# A nanobody on an HTH LytTR-type domain: a walk through the interface

The target is the HTH LytTR-type domain-containing protein from Cytophagales, possibly just one domain of it. The binder is a nanobody.

Target sequence: MTTTLPLPHLHFKHHLPFPVQDVMRLDGKGNYTVLTLSDGTQFLSSRSLGIYETIFPESFFRVHKGCIINLEFLQDLDAERHLAILNDGAEVSVSRRRWPELKVRFTD

Starting binder sequence: EVQLVESGGGVVQPGGSLRLSCAASGSISSDNIMAWYRQAPGKQRELVALISSDGSTGSADSVKGRFTISRVNAKDTVYLQMNSLRPEDTALYYCYMQQRRGSGFPQYWGQGTLVTVSS

Backbone model:
Amino acid sequence: MTTTLPLPHLHFKHHLPFPVQDVMRLDGKGNYTVLTLSDGTQFLSSRSLGIYETIFPESFFRVHKGCIINLEFLQDLDAERHLAILNDGAEVSVSRRRWPELKVRFTD
Amino acid sequence: EVQLVESGGGVVQPGGSLRLSCAASGSISSDNIMAWYRQAPGKQRELVALISSDGSTGSADSVKGRFTISRVNAKDTVYLQMNSLRPEDTALYYCYMQQRRGSGFPQYWGQGTLVTVSS
């Protein structure tokens, strides 16, 4: 018997006191991560940014080594400055390597 | 409920040092993070340094190598040693605690202690 059962509800909220969909962006601070929620609240985490990249849904996109954004909060792109503009007006740098994929995700 | 009381702010010349202290009291869980934030006039409040209850630390790039955060868990007290101070470090410094309580993460702020670095 195979263990190929689907994991449609791989949940990681048991380590966060809020739904993942409330997270607008994650910023790495050395060994810690700051999660900014849609209401502006910041949550400090002792987990590294890389851990969240592996467990968060595909709507979360790593824009550079220090930042992951939630594409559901992405309002616009600035191609001249390589910036992602979030619903709260925050401007986030996007690395050259990550820019082409972000453009595709934004236009879909 | 948690109360945070800061001390150690003051006026110092550029290149000087100060040590800030924050004593936490009340109902403190073993799963918490304590931190220092600062706010300069006309600017947003920013994280300076943080320390978890297990002693792990982090700091903003702007203070790395100059500021050291430490804590004494037995007294629920956090310290910020500030060396090589610069005029741009002038700000109101706030103690902060985030703790895990059930399904919530209550956050507490101190009243702030003023640090002025002037020539």
């Amino acid at each position: 018997m195979t263990t190929t059962l689907p994991l449609p509800h791989l949940h990681f909220k048991h380590h966060l006191p809020f739904p993942v969909q409330d997270v607008m962006r994650l910023d790495g601070k050395g060994n810690y991560t700051v999660l900014t929620l849609s209401d502006g609240t910041q949550f400090l985490s002792s987990r590294s940014l890389g851990i969240y990249e592996t467990i968060f849904p595909e709507s979360f996109f790593r824009v550079h080594k220090g930042c992951i954004i939630n594409l559901e909060f992405l309002q616009d792109l600035d191609a001249e400055r390589h910036l992602a503009i979030l619903n709260d007006g925050a401007e986030v740098s996007v690395s050259r390597r990550r820019w082409p994929e972000l453009k595709v995700r934004f236009t879909d | 409920e948690v109360q945070l009381v800061e001390s150690g702010g003051g006026v110092v010349q550029p290149g000087g040092s100060l040590r800030l202290s924050c004593a936490a009291s009340g109902s403190i869980s073993s799963d918490n993070i304590m931190a220092w934030y600062r706010q300069a006039p006309g600017k947003q409040r920013e994280l300076v340094a943080l320390i978890s209850s297990d002693g792990s630390t982090g700091s903003a790039d702007s203070v790395k190598g100059r500021f050291t955060i430490s804590r004494v868990n037995a007294k629920d007290t956090v310290y910020l040693q500030m060396n090589s101070l610069r005029p741009e470090d002038t700000a109101l410094y706030y103690c902060y605690m985030q703790q895990r309580r059930g399904s919530g993460f209550p956050q507490y702020w101190g009243q702030g202690t003023l640090v002025t670095v002037s020539s």

All the structures and outcomes described here are computed predictions of binding; none was measured in an assay. Numbering runs sequentially along each chain.

## CDR2 beside the target's Tyr32

The first mutant is S56N/G104P, with one swap in CDR2 and one in CDR3. Together they are predicted to be harmful, so the starting design stays in place. In the starting design, the backbone of binder Ser56 hydrogen-bonds to target Tyr32, and Asn56 keeps that bond while also packing against the Tyr32 ring. Gly104 lightly brushes target Pro17, and Pro104 loses even that. Elsewhere the mutant gains contacts: binder Ile33 and Ser52 pack on Tyr32, and binder Tyr37 hydrogen-bonds to target Gln42. The contacts therefore don't explain the loss, and the two swaps can't be separated.

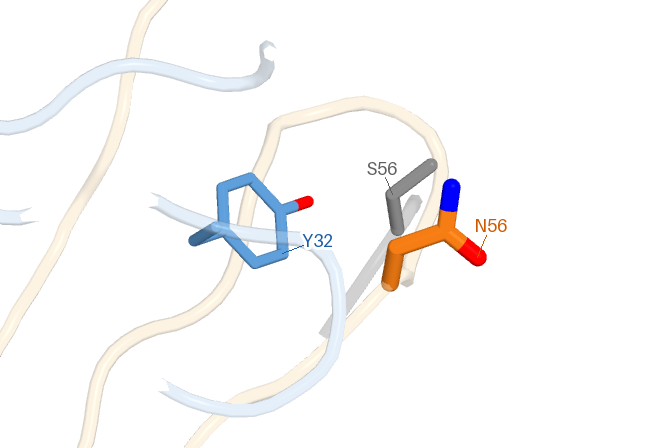
S56N in CDR2, with target Tyr32; the old side chain is gray, the new one orange and the target blue. Throughout, dashed lines are the polar contacts of just the one model drawn; only those that persist from model to model count as bonds in the text.

Next comes T57S/S103N, again pairing CDR2 with CDR3. This pair is predicted to be harmless, with no real change in either direction, and it is not carried forward. Thr57 only grazes target Tyr32, and the smaller Ser57 lets go of it. Residue 103 stays at the margin of target Pro17 whether it is Ser or Asn. Since neither position holds much of the interface here, a small effect is unsurprising.

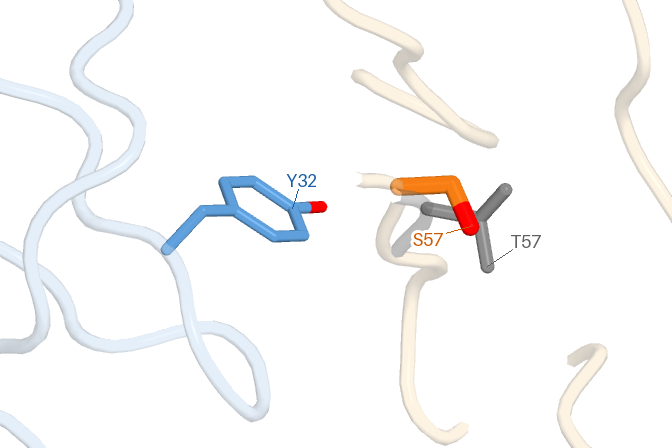
T57S in CDR2, with target Tyr32.

G58I puts a large, greasy side chain at the end of CDR2, where glycine has none. The predicted effect is strongly negative, and the swap is dropped. Gly58 sits lightly against target Tyr32; with Ile58, the model no longer finds a placement it trusts. A likely reason is size: the spot beside Tyr32 may have no room for the added bulk.

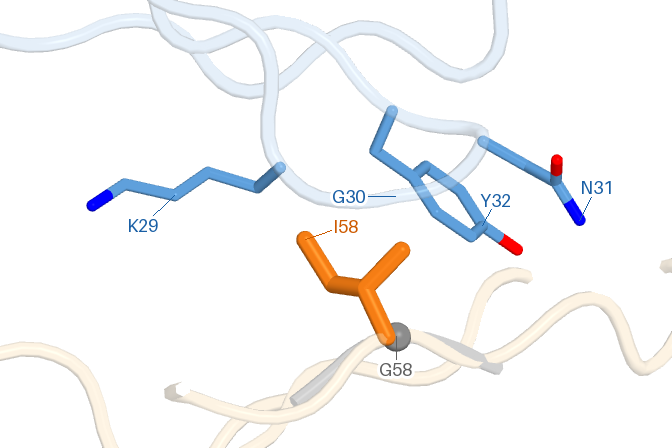
G58I laid onto the earlier design's pose, with target Lys29, Gly30, Asn31 and Tyr32.

The mutant S52N/S56G changes two CDR2 residues that both face Tyr32. The pair is predicted to be helpful and becomes the best design so far. Ser52 already hydrogen-bonds to Tyr32; Asn52 keeps the bond and also packs on the ring. Gly56 gives up the backbone hydrogen bond that Ser56 made and keeps only a light touch. The pose shifts as well, so that binder Tyr37 now hydrogen-bonds to and packs on target Gln42, while binder Leu47 packs on target Lys29. The larger polar side chain at 52 may account for part of the gain, but no mutant tests it alone.

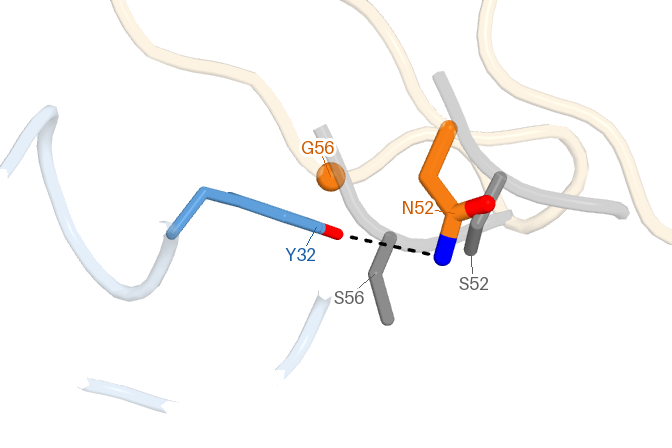
S52N and S56G in CDR2, with target Tyr32.

## CDR3 along the strand, and the base of CDR2

Q98Y/Q107I replaces two CDR3 glutamines that lie along the target strand running from Gln42 to Ser45. The predicted effect is strongly negative, and neither swap is kept. In the best design so far, Gln98 packs on target Phe43 and Leu44 and its side chain hydrogen-bonds to the backbone of Leu44. The side chain of Gln107 does the same to the backbone of Gln42. The mutant yields no dependable pose. Ile107 has a nonpolar side chain that cannot replace its hydrogen bond, which may contribute, though the share of each swap is unknown.

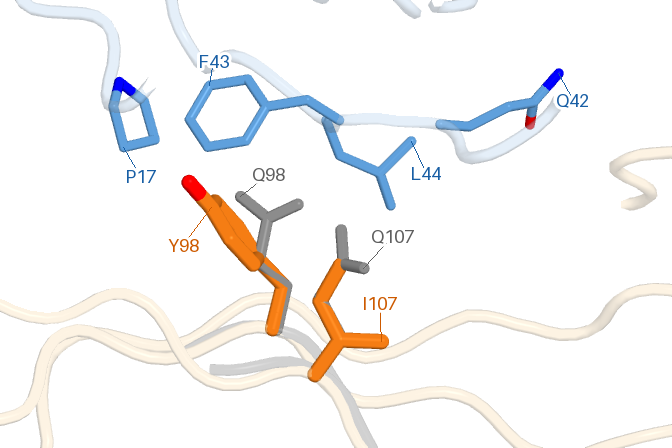
Q98Y and Q107I laid onto the earlier design's pose, with target Pro17, Gln42, Phe43 and Leu44.

I51T trades a greasy CDR2 residue for a smaller, more polar one. On its own it is predicted to be harmful, so Ile51 stays. Ile51 has no steady contact with the target, while Thr51 just reaches Tyr32. Around it, Gly56 regains a backbone hydrogen bond to Tyr32, but binder Tyr37 stops packing on target Gln42. With one contact gained and another lost, the interface gives no clear reason for the result.

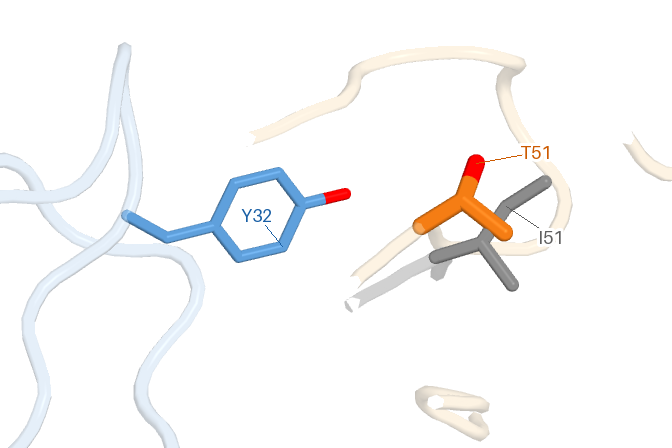
I51T in CDR2, with target Tyr32.

## Position 105, facing Pro17 and Phe43

Binder Phe105, late in CDR3, packs on target Pro17 and Phe43. F105V shrinks it to a small, branched side chain, and the swap is predicted to be severely harmful. Phe105 remains. No reliable pose emerges for the mutant, so there are no new contacts to read. Valine is smaller and lacks an aromatic ring, so it probably covers these two target residues poorly.

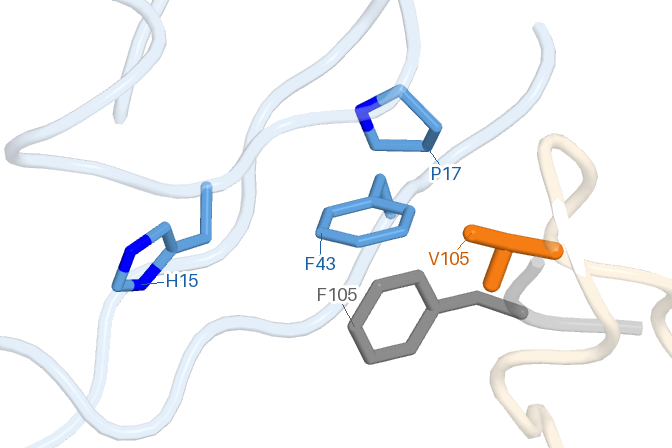
F105V in CDR3, with target His15, Pro17 and Phe43.

F105L asks whether a somewhat larger greasy side chain will do. It too is predicted to be very harmful and is set aside. Once more the binder's placement cannot be modelled with confidence. Leucine is just as nonpolar as phenylalanine, so greasiness alone seems not to be enough here; the ring itself may matter.

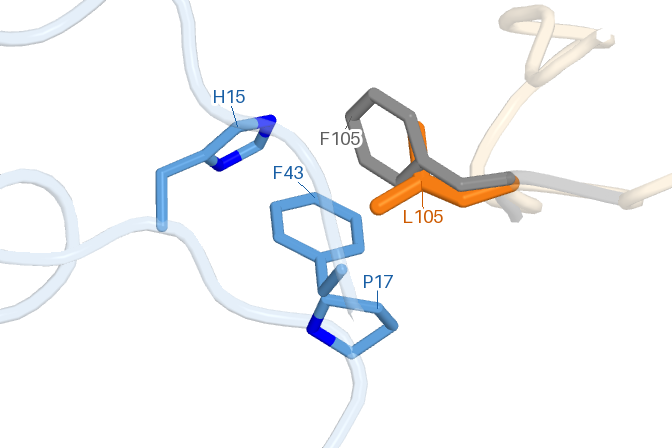
F105L laid onto the earlier design's pose, with target His15, Pro17 and Phe43.

F105M/Q107Y tries a long, flexible greasy side chain at 105 and an aromatic one at 107. The predicted effect is again strongly negative, and the best design so far is unchanged. The contacts at stake are the packing of Phe105 on Pro17 and Phe43 and the hydrogen bond from the side chain of Gln107 to the backbone of Gln42. The mutant has no pose to trust. Methionine also lacks a ring, in line with the Val and Leu results, but Tyr107 could share the blame.

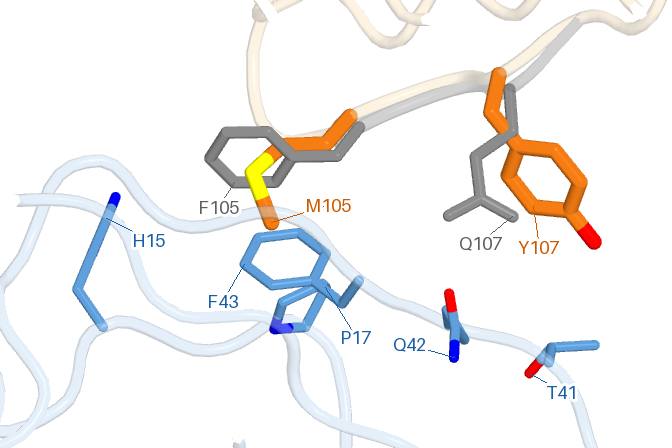
F105M and Q107Y laid onto the earlier design's pose, with target His15, Pro17, Thr41, Gln42 and Phe43.

I33V/F105L combines a slight trim in CDR1 with the leucine already seen at 105. The pair is predicted to be very harmful, and both residues revert. Ile33 packs on target Leu44, but the mutant's pose is too uncertain to show what Val33 would do. Because F105L is this damaging by itself, the result says little about position 33.

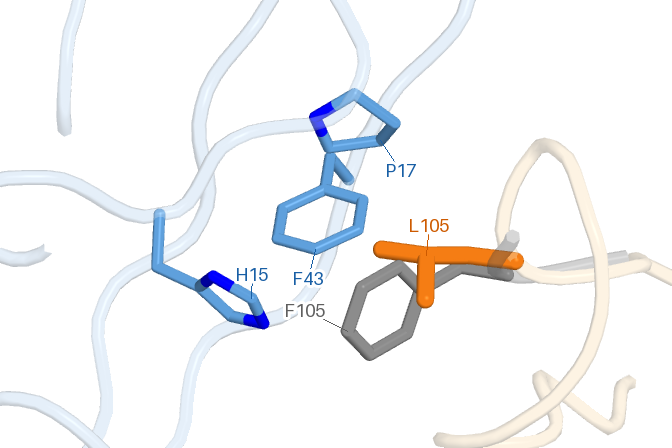
F105L, from the mutant I33V/F105L, laid onto the earlier design's pose, with target His15, Pro17 and Phe43.

## Around Leu44 and Gln42

A35V adds a little bulk at the end of CDR1. The swap is predicted to be strongly harmful, and Ala35 is retained. Ala35 makes only marginal contact with target Leu44, yet with Val35 the modelled complex loses its well-defined pose. The extra size may crowd a tightly filled spot.

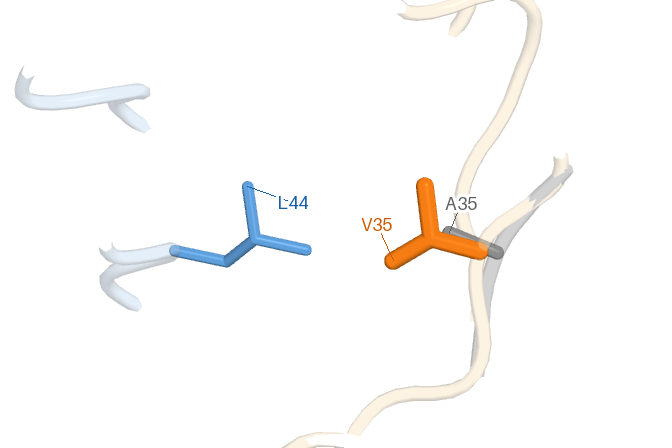
A35V laid onto the earlier design's pose, with target Leu44.

L50F/Q98E changes one residue in CDR2 and one in CDR3. Its predicted effect is strongly negative, and neither swap survives. Leu50 packs on target Tyr32 and Leu44, next to the contacts Gln98 makes with Phe43 and Leu44. In the mutant the binder settles elsewhere: Phe50 packs on target Leu16 and Pro17, while Glu98 packs on and hydrogen-bonds to target His11. Glu98 also brings a negative charge, which may disfavor the original site, but this pair cannot show which swap moves the binder.

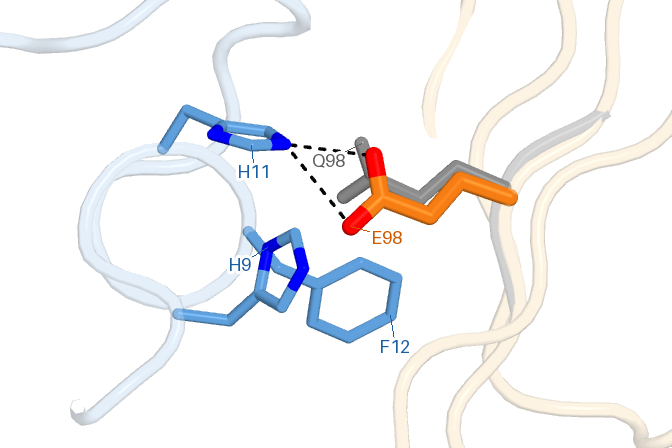
Q98E, from the mutant L50F/Q98E, with the old binder laid onto the new pose and target His9, His11 and Phe12.

L50F alone separates out half of that pair. It is predicted to be very harmful without any help from Glu98, so Leu50 stays. Here the model gives no convincing pose at all, neither the original nor the relocated one. Phenylalanine is larger than leucine, and it may simply be too big to fit between Tyr32 and Leu44.

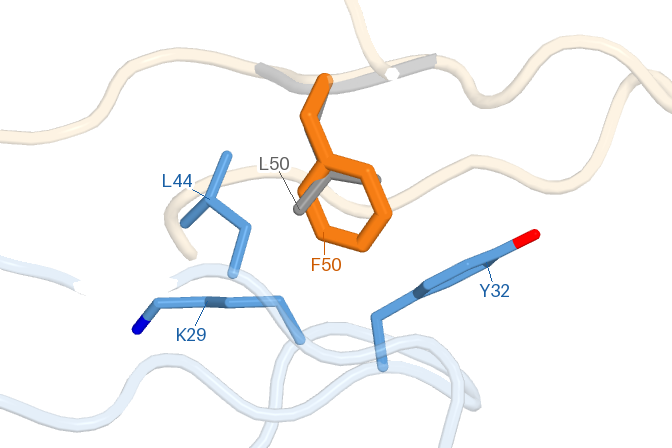
L50F laid onto the earlier design's pose, with target Lys29, Tyr32 and Leu44.

Q107W tests position 107 by itself, putting a very large aromatic side chain in place of glutamine. This swap is predicted to be strongly harmful and is rejected. Gln107's side chain hydrogen-bonds to the backbone of target Gln42; with Trp107, the predicted complex has no firm arrangement. The likely problem is bulk where a modest polar side chain fits.

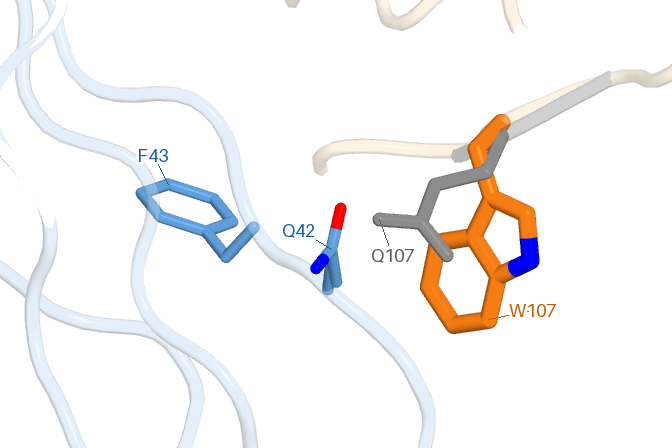
Q107W laid onto the earlier design's pose, with target Gln42 and Phe43.

## CDR2 and the CDR3 loop

I51T/G104A brings back the threonine at 51, now with a small swap in CDR3. The pair is predicted to be helpful and becomes the best design so far. Thr51 lightly touches target Tyr32, while residue 104 has no steady target contact as either Gly or Ala. The gains gather on Tyr32: Ile33 packs on it, and the backbones of Asn52 and Gly56 both hydrogen-bond to it. Leu47 lets go of Lys29. I51T alone is predicted to be harmful, so Ala104 appears to make the difference in this pairing, though its contacts don't show how.

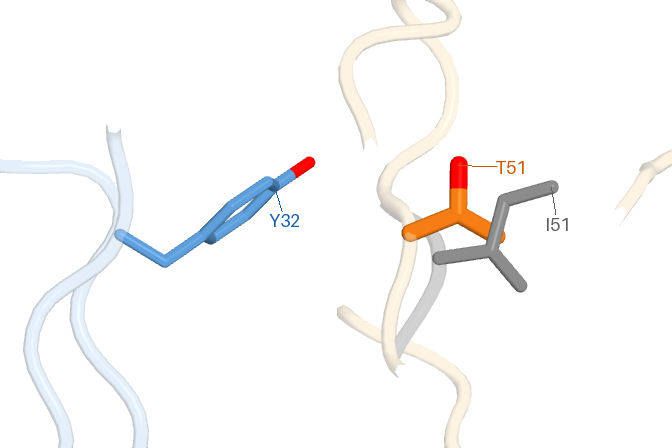
I51T, from the mutant I51T/G104A, with target Tyr32.

T57P places a proline in CDR2. The swap is predicted to be helpful, and it is carried forward. Thr57 brushes target Lys29, Gly30, Asn31 and Tyr32; Pro57 touches only Gly30 and Tyr32. Meanwhile Asn52 gains a hydrogen bond to target Ser46, and Ile33 stops packing on Tyr32. The proline's own contacts are slight, so the new bond at Asn52 is the more plausible source of the benefit.

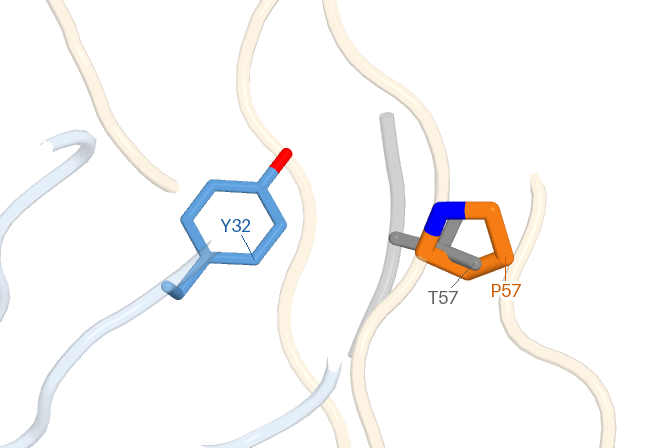
T57P in CDR2, with target Tyr32.

This last mutant is the overall best. It carries I51T, S52N, S56G, T57P and G104A, and is predicted to be far better than the starting design.

Final binder sequence: EVQLVESGGGVVQPGGSLRLSCAASGSISSDNIMAWYRQAPGKQRELVALTNSDGGPGSADSVKGRFTISRVNAKDTVYLQMNSLRPEDTALYYCYMQQRRGSAFPQYWGQGTLVTVSS

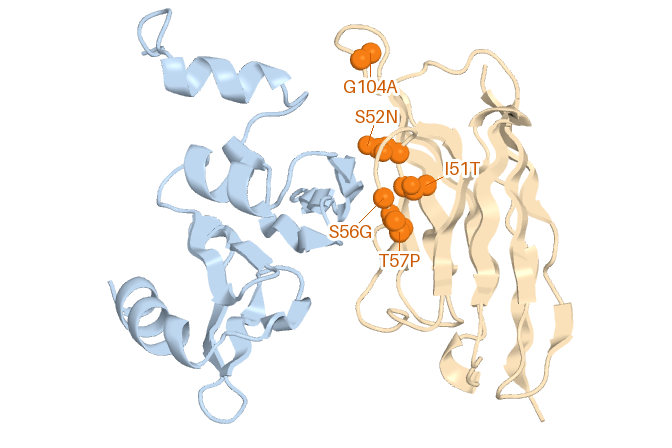
The whole final complex, with the target pale blue, the binder pale orange and the side chains that differ from the start shown as orange spheres.

## What this target wants from a binder

The predictions favor a greasy and aromatic core over the target's Pro17, Phe43 and Leu44. Position 105 should stay Phe: Val and Leu each fail there alone, and Met fails alongside another swap. Position 50 favors Leu, which packs on Tyr32 and Leu44, over the larger Phe. Ile33 and Tyr96 also pack on Leu44, but neither is properly tested.

Tyr32 favors a polar partner that can also pack. Asn52 does both in the final design and reaches Ser46 too, although it arrived together with Gly56. Beside it, small changes can pay off: Pro57 helps, and Thr51 helps only in company with Ala104.

Along the strand, glutamine is the safer choice at 98 and 107. Trp107 fails alone, while the other swaps at these positions were tried only in pairs, so their separate costs are unknown. Gln107's hydrogen bond is also not among the final design's main contacts, so its role is less certain than that of Gln98, which keeps its bond to Leu44.

Above all, the predictions warn against added bulk at snug positions. Gly58 and Ala35 barely meet the target, yet a larger side chain at either one is predicted to cost the binder its pose.